# Editing a minibinder against very short patch repair endonuclease

A tryptophan on a helix marks this site on very short patch repair endonuclease, a bacterial DNA repair enzyme. Nearby lie an exposed strand edge and a loop bearing a phenylalanine.

Target sequence: MTDTVNQQTRSKIMSQVKNKNTNIEIIVRKALFAKGFRYKINDKKLPGSPDIVLPKYRAVIFVNGCFWHGHHCPKGKPPKSNIKYWKDKIIKNQQRDEININQLLNQGWKVAIVWECTLKGKSAFPMKKILLTLENWLKVGSGKIEISI

Starting minibinder, 86 residues: QLSESEAMREFNRLARKLAETDDPKLTQRYIRQIRRLAKSYPSLSTGFRLYEKDGNYYFDLTLTDEDGGKVTFRYTLPALGSSSSQ

Backbone model:
Amino acid sequence: MTDTVNQQTRSKIMSQVKNKNTNIEIIVRKALFAKGFRYKINDKKLPGSPDIVLPKYRAVIFVNGCFWHGHHCPKGKPPKSNIKYWKDKIIKNQQRDEININQLLNQGWKVAIVWECTLKGKSAFPMKKILLTLENWLKVGSGKIEISI
Amino acid sequence: QLSESEAMREFNRLARKLAETDDPKLTQRYIRQIRRLAKSYPSLSTGFRLYEKDGNYYFDLTLTDEDGGKVTFRYTLPALGSSSSQ
Repeated sequence: MTDTVNQQTRSKIMSQVKNKNTNIEIIVRKALFAKGFRYKINDKKLPGSPDIVLPKYRAVIFVNGCFWHGHHCPKGKPPKSNIKYWKDKIIKNQQRDEININQLLNQGWKVAIVWECTLKGKSAFPMKKILLTLENWLKVGSGKIEISI
Repeated sequence: QLSESEAMREFNRLARKLAETDDPKLTQRYIRQIRRLAKSYPSLSTGFRLYEKDGNYYFDLTLTDEDGGKVTFRYTLPALGSSSSQ
């Protein structure tokens, strides 16, 4: 009985994570498209299948859900039930993220990470200012940047 | 005076230069230029930090909105410090 409840709880959390990640990706993609940027999405030929790929700028953008990728903000806290399972899962995700980002950088891609907490909820920051920085970084920036609260 | 967009572009250009160099003289020159730019445009940035964490160097640029909300743009500086440990 406890195992069945834990599996149902895990399945519900996974579904909510997938829905949230899709929504925050759409927020960033719509904003970039409105500014005239064109991109590929979810390119599986690149390490980590980056959410947004802009070949013109040799750039990729990851739009990270704070829970799934273990951000230090409050949204990154694992559920209290099955805390060991979720911590292990998140640590594996973080390790995979680091490997993928380093591979992209070594291949000459610049990499941006946009965290969910800046895009949605009470902590959301004005998209115009996030876009201002992303636009300028795309044009003249390099390396890795992270955009978070 | 630069516009807000032009100032942000210059911040990103300087952050790129800082990230690409391990020369201490160039590093100090770029840090000075970033400080001058931030001082000239306080409405663009309420703060910046250059720091080390877990062997990595970072440059943080923090923006504040009208309601006091904050966002930080963190640039990783792989050429600075830890990559010059030979």

The binder's first helix lies along the target helix carrying W137, its third strand pairs with target K144, E146 and S148, and its second and third strands meet target F125. All structures here are computer models, and all binding outcomes are predicted from them rather than measured. Each candidate is made from the template, meaning the best design so far, and edits always name binder residues.

## Candidate 1

Problem: What follows from N12H and R16A in the first helix, with R74V in the third strand?

Solution: Predicted affinity falls sharply. In the template, binder N12 rests against target N136 and W137, R16 meets target G141 and S142, and R74 pairs with the backbone of target E146. The candidate has no reliable pose, and no single edit can be blamed.

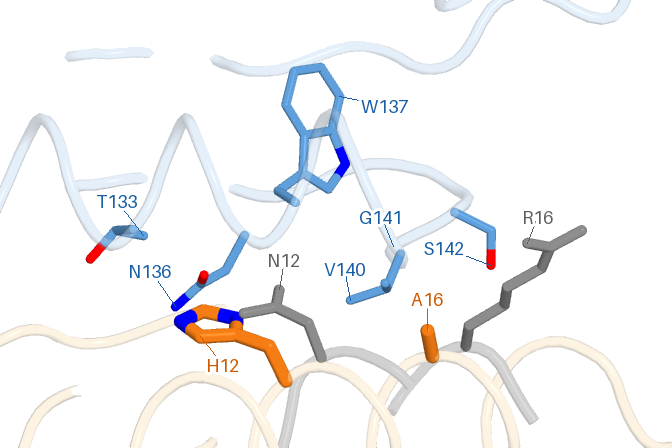
N12H and R16A near target N136, W137, G141 and S142, with old side chains gray, new ones orange and target residues blue. Dashes in these pictures mark polar contacts in a single prediction; only those that persist from model to model count as bonds in the text.

## Candidate 2

Problem: How does the binder fare with helix edit R16P and strand edits L63W and T72D?

Solution: It is expected to be a much weaker binder. Binder L63 originally touches target F125, and T72 pairs with target S148, but the new placement is uncertain. Proline can disrupt a helix, tryptophan may crowd F125, and aspartate suits strands poorly, so any could contribute.

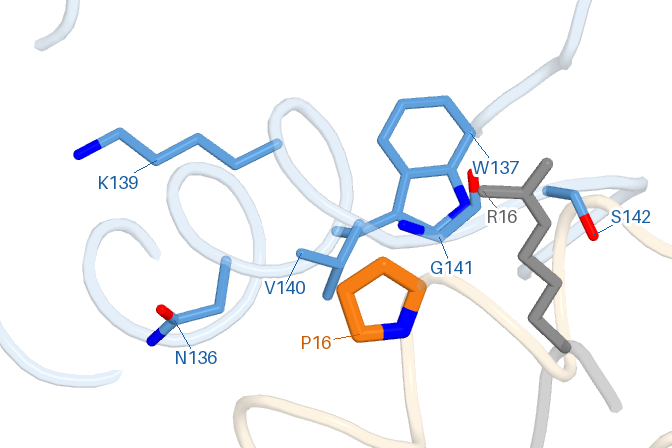
R16P overlaid on the template pose, near target V140, G141 and S142.

## Candidate 3

Problem: What do E4L and R16K in the first helix do alongside G69D in the third strand?

Solution: They are predicted to impair binding severely. Binder E4 forms a salt bridge with target K129 and leans on L132, while binder G69 grazes target F125. Leucine cannot keep that charge pairing, though without a dependable model its share of the loss is unknown.

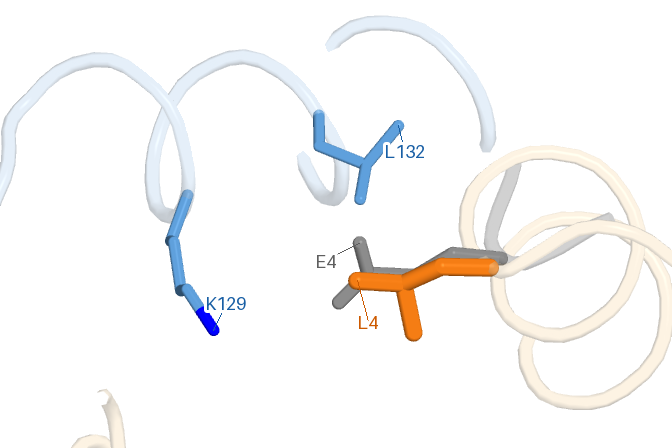
E4L overlaid on the template pose, beside target K129 and L132.

## Candidate 4

Problem: S5F, M8T and E20S all sit in the first helix. What is their effect?

Solution: Predicted affinity is far lower, and no clear pose emerges. Binder S5 had a backbone hydrogen bond with target N136, M8 covered target L132, T133 and N136, and E20 only brushed target S142. Threonine may lack methionine's reach, or phenylalanine may be too bulky.

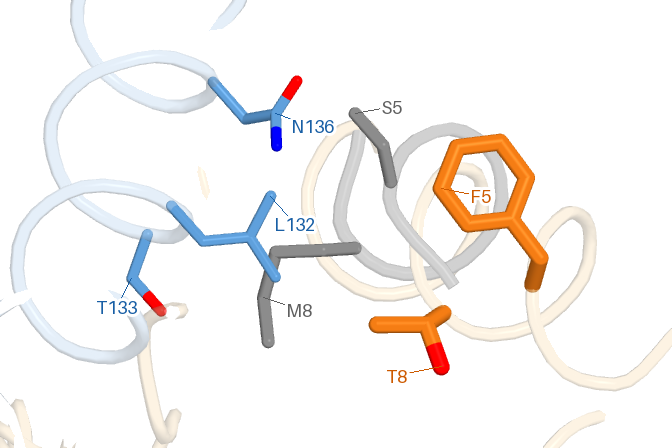
S5F and M8T overlaid on the template pose, facing target L132, T133 and N136.

## Candidate 5

Problem: What happens with D65L alone, in the second strand?

Solution: Predicted affinity falls steeply. Binder D65 lies against target F125 and P126, nonpolar neighbours that might seem to suit leucine, yet the candidate cannot be placed reliably. The contacts do not explain this; aspartate may support the binder's local shape.

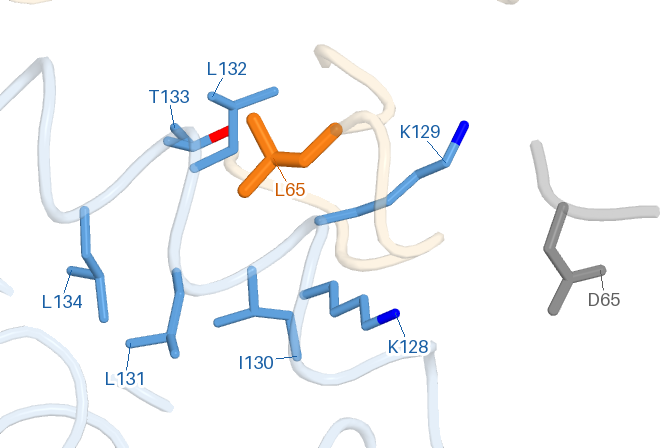
D65L overlaid on the template pose, with target K128 through L134.

## Candidate 6

Problem: How does R16W, in the first helix, compare with the template?

Solution: It is inferior by the score. Arginine touches target G141 and S142, whereas tryptophan keeps only G141. The binder shifts, its S5 and M8 losing target N136 and its R9 losing target V140. The rigid ring plausibly fits this loop poorly and displaces the helix.

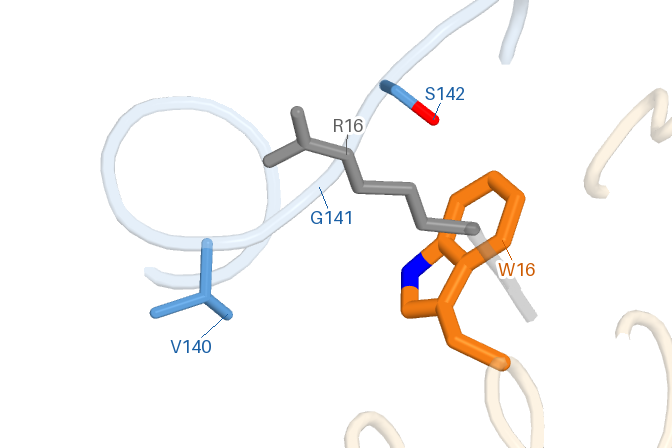
R16W beside target V140, G141 and S142.

## Candidate 7

Problem: What comes of helix edits R13K and R16K with strand edit R74G?

Solution: A much weaker binder is expected, with no trustworthy pose. Binder R13 skims target V140, next to the loop that R16 meets. The lysines preserve charge but alter hydrogen bonding, while glycine may loosen the pairing with target E146. These effects cannot be separated.

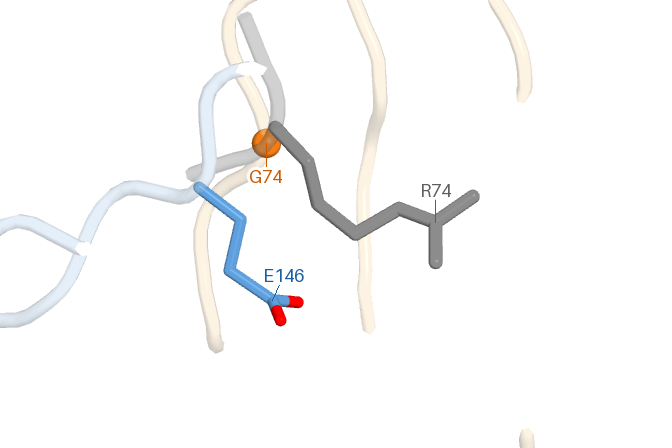
R74G overlaid on the template pose, opposite target E146.

## Candidate 8

Problem: What does the third-strand edit R74T do by itself?

Solution: It is predicted to impair binding greatly. Binder R74 bonds to target E146 through the backbone, as threonine could in principle, yet no convincing complex results. Arginine's length or its charge near the glutamate may matter, although the contacts do not establish that.

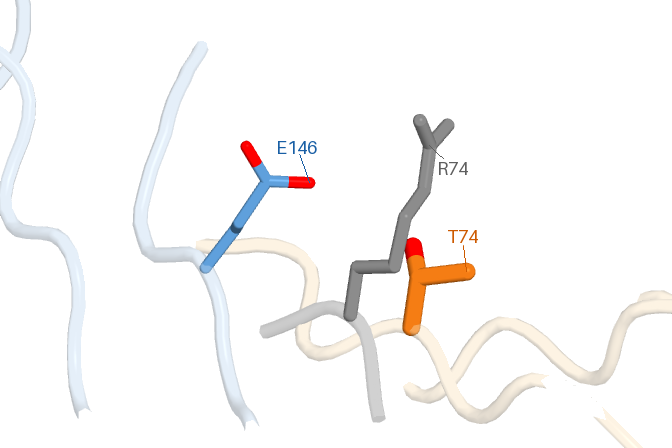
R74T overlaid on the template pose, opposite target E146.

## Candidate 9

Problem: Where does R16W lead when joined by R74V and T76D in the third strand?

Solution: Predicted affinity is much lower. Binder R74 and T76 ordinarily pair with target E146 and K144, but here the pose is unresolved. R16W alone costs less, suggesting that the strand edits add damage, even though aspartate might seem to complement K144.

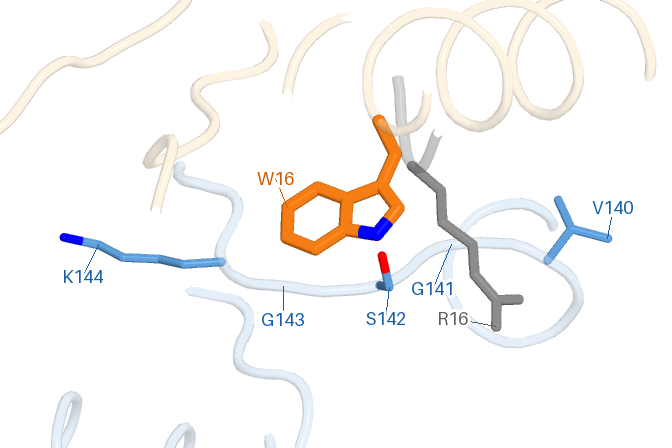
R16W overlaid on the template pose, with target V140 through K144.

## Candidate 10

Problem: R16D reverses a charge on the first helix. What is the result?

Solution: Predicted affinity falls a long way, and the binder's position becomes uncertain. Aspartate is short and may not reach target G141 and S142. Since tryptophan also fares poorly, this loop seems to prefer arginine's flexible reach and hydrogen-bond donors.

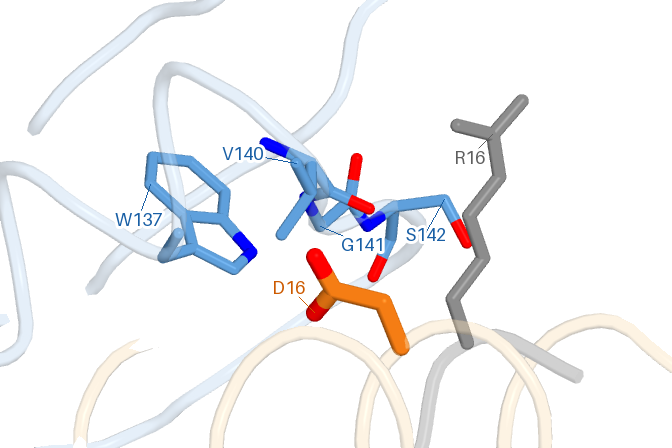
R16D overlaid on the template pose, near target W137, V140, G141 and S142.

## Candidate 11

Problem: What follows when T72G removes a third-strand side chain?

Solution: The candidate is far inferior by the score and lacks a credible pose. Binder T72 shares a backbone hydrogen bond with target S148. Glycine has the necessary atoms, but its flexibility probably destabilizes the extended strand that presents them.

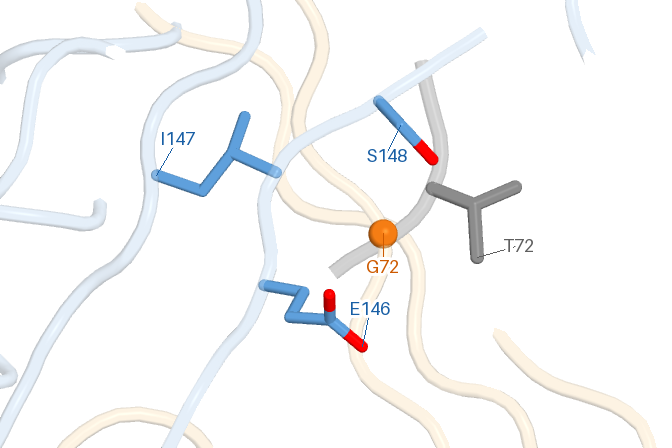
T72G overlaid on the template pose, along target E146, I147 and S148.

## Candidate 12

Problem: How do helix edit R9L and strand edits K70I and Y75M fare together?

Solution: They are predicted to impair binding heavily. Binder R9 contacts target N136 and V140, K70 grazes target F125 and I149, and Y75 rests on target I145. Losing the aromatic ring may matter, but the new contacts cannot be modelled with confidence. The starting design is still the template.

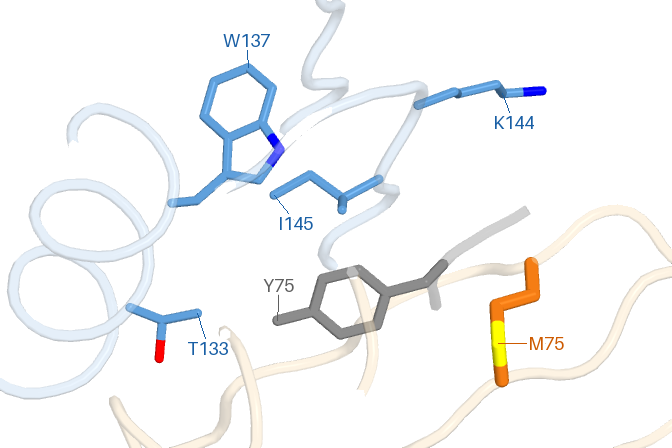
Y75M overlaid on the template pose, near target T133, W137, K144 and I145.

## Candidate 13

Problem: What does F73V do in the third strand?

Solution: Predicted affinity rises. Valine touches target T133 and I147 as phenylalanine did, and binder T64 gains a backbone hydrogen bond to target K129. In this setting, a smaller, strand-favoring residue may let the sheet settle differently. F73V enters the template.

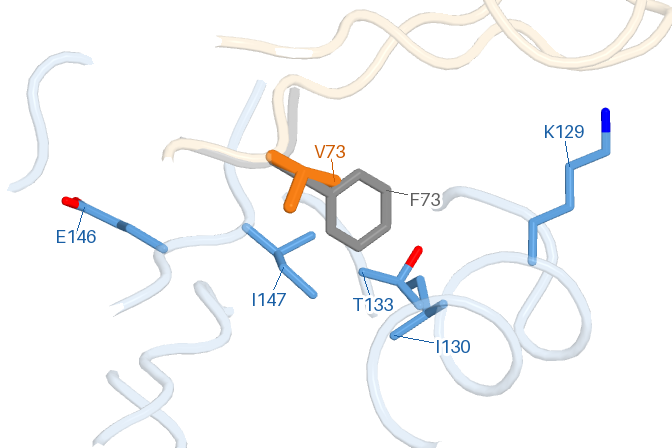
F73V among target K129, T133 and I147.

## Candidate 14

Problem: How does T72M, one position along the strand, compare with the template?

Solution: Predicted affinity is about the same. The backbone bond to target S148 persists, and binder T76 adds packing against target K144. Methionine apparently supports the strand where glycine did not. The template keeps T72.

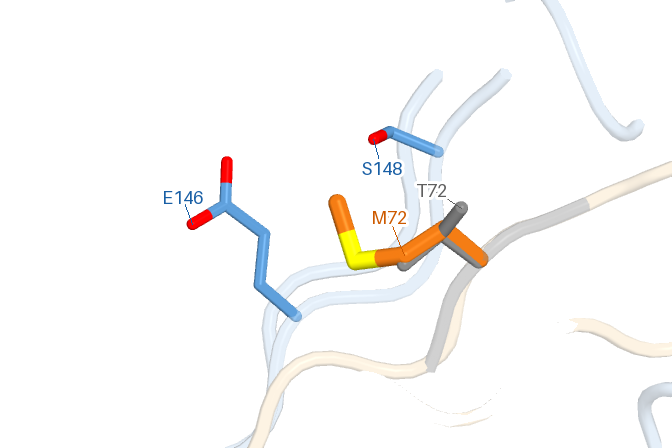
T72M beside target E146 and S148.

## Candidate 15

Problem: What happens when R9S shortens a side chain on the first helix?

Solution: Predicted binding hardly changes. Serine retains target N136 but loses V140, while binder V71 picks up target I147. Arginine seems dispensable here, but the edit is not carried forward.

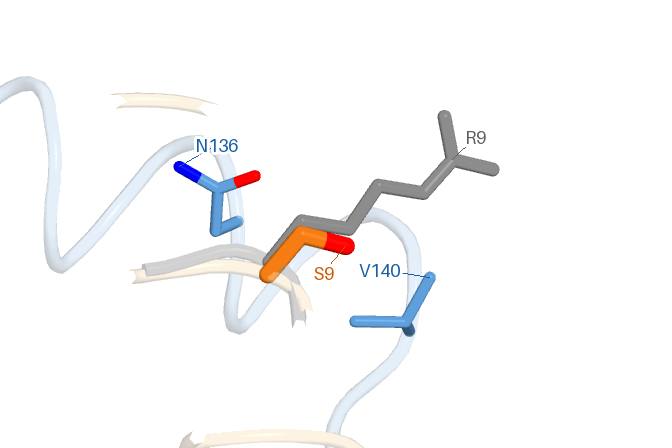
R9S near target N136 and V140.

## Candidate 16

Problem: What is the effect of S5N, early in the first helix?

Solution: It is predicted to improve binding. Serine offered a backbone hydrogen bond with target N136; asparagine still hydrogen-bonds to N136 and also reaches target L132. Its longer amide likely adds packing while satisfying a polar partner. S5N joins the template.

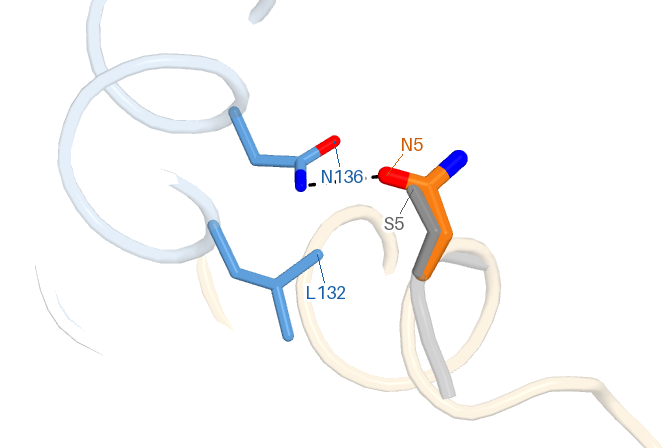
S5N facing target L132 and N136.

## Candidate 17

Problem: T72V swaps a hydroxyl for a methyl on the third strand. What follows?

Solution: Predicted affinity stays roughly level. Pairing with target S148 remains, and binder T76 again settles against target K144. The hydroxyl appears unnecessary as long as the strand holds its shape. The template is unchanged.

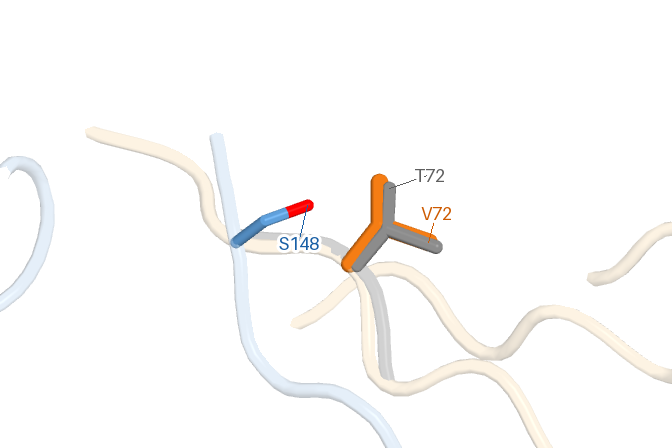
T72V opposite target S148.

## Candidate 18

Problem: What comes of helix edit N5L with strand edits V71S and R74Q?

Solution: This is expected to be a far weaker binder, with no settled pose. Leucine lacks the amide that binder N5 presents to target N136. Serine gives up V71's nonpolar bulk against target T118, F125 and I147, and glutamine removes the charge opposite target E146. Any could be responsible, and none is kept.

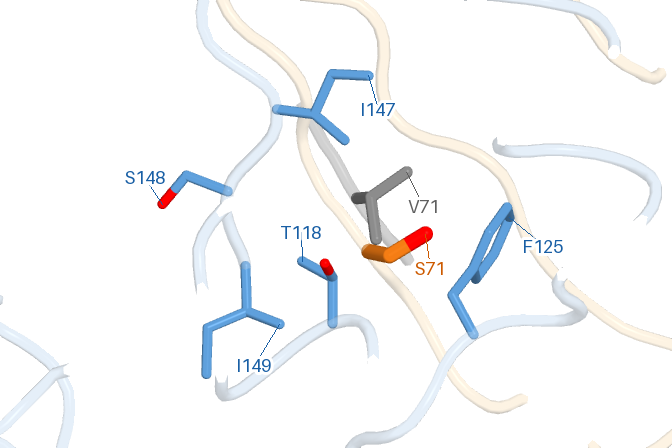
V71S overlaid on the template pose, near target T118, F125 and I147.

## Candidate 19

Problem: How does L50A in the first strand fare with K70N and the reversion V73F in the third?

Solution: Predicted affinity is higher, and all three edits are kept. Binder position 50 has no lasting target contact before or after. N70 still grazes target I149 but no longer F125, and F73 meets target T133 and I147 as valine did.

Elsewhere, binder N12 gains target V140 and G141, and L63 gains target K129. Binder M8 loses target L132 and T133, and R9 loses target N136. This suggests a readjusted interface, but no edit can take individual credit, and phenylalanine is not shown to beat valine.

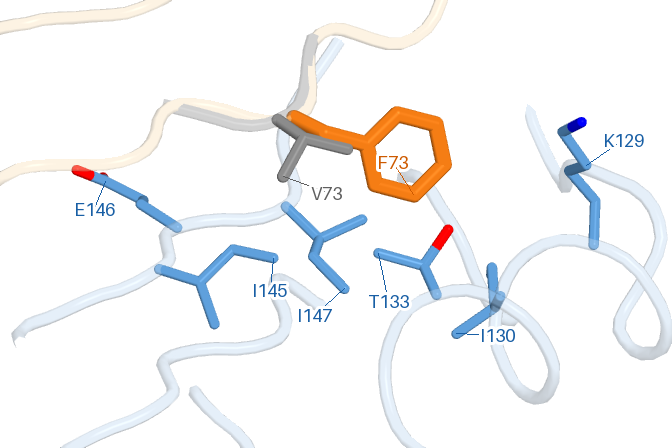
V73F among target K129, T133, I145 and I147.

## What this target wants

Candidate 19 is the best design overall. It differs from the start by S5N, L50A and K70N, and its predicted affinity is far higher.

Final sequence: QLSENEAMREFNRLARKLAETDDPKLTQRYIRQIRRLAKSYPSLSTGFRAYEKDGNYYFDLTLTDEDGGNVTFRYTLPALGSSSSQ

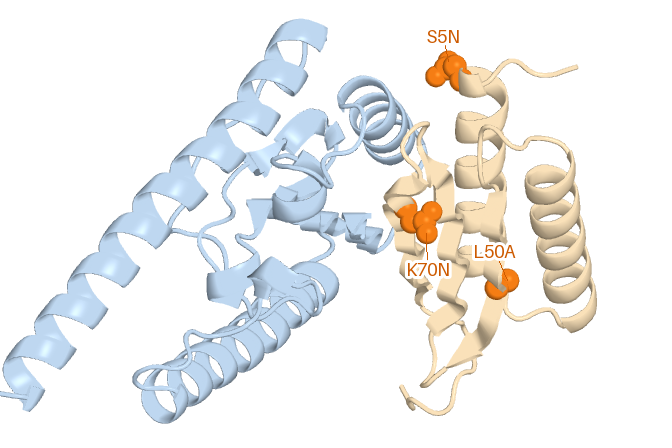
The final complex, with the target pale blue, the binder pale orange and side chains that differ from the start as orange spheres.

Along the binder's helix, the predictions favor asparagine at position 5, against target L132 and N136, and arginine at 16. In the final model, R16 hydrogen-bonds to the backbone of target V140 and G141 despite the like charge of nearby target K110. Binder E4 keeps its salt bridge to target K129, though it is never tested alone, while position 9 tolerates serine.

In the sheet, they favor backbone pairing from binder positions 72, 74 and 76 to target S148, E146 and K144. Threonine, valine or methionine serves at 72, whereas 74 does best with arginine. Nonpolar packing accompanies this pairing: binder L63 and V71 on target F125, valine or phenylalanine at 73 on target T133 and I147, and binder Y75 on target W137 and I145.

The clearest edits to avoid, each predicted to impair binding alone, are R16W, R16D, D65L, T72G and R74T.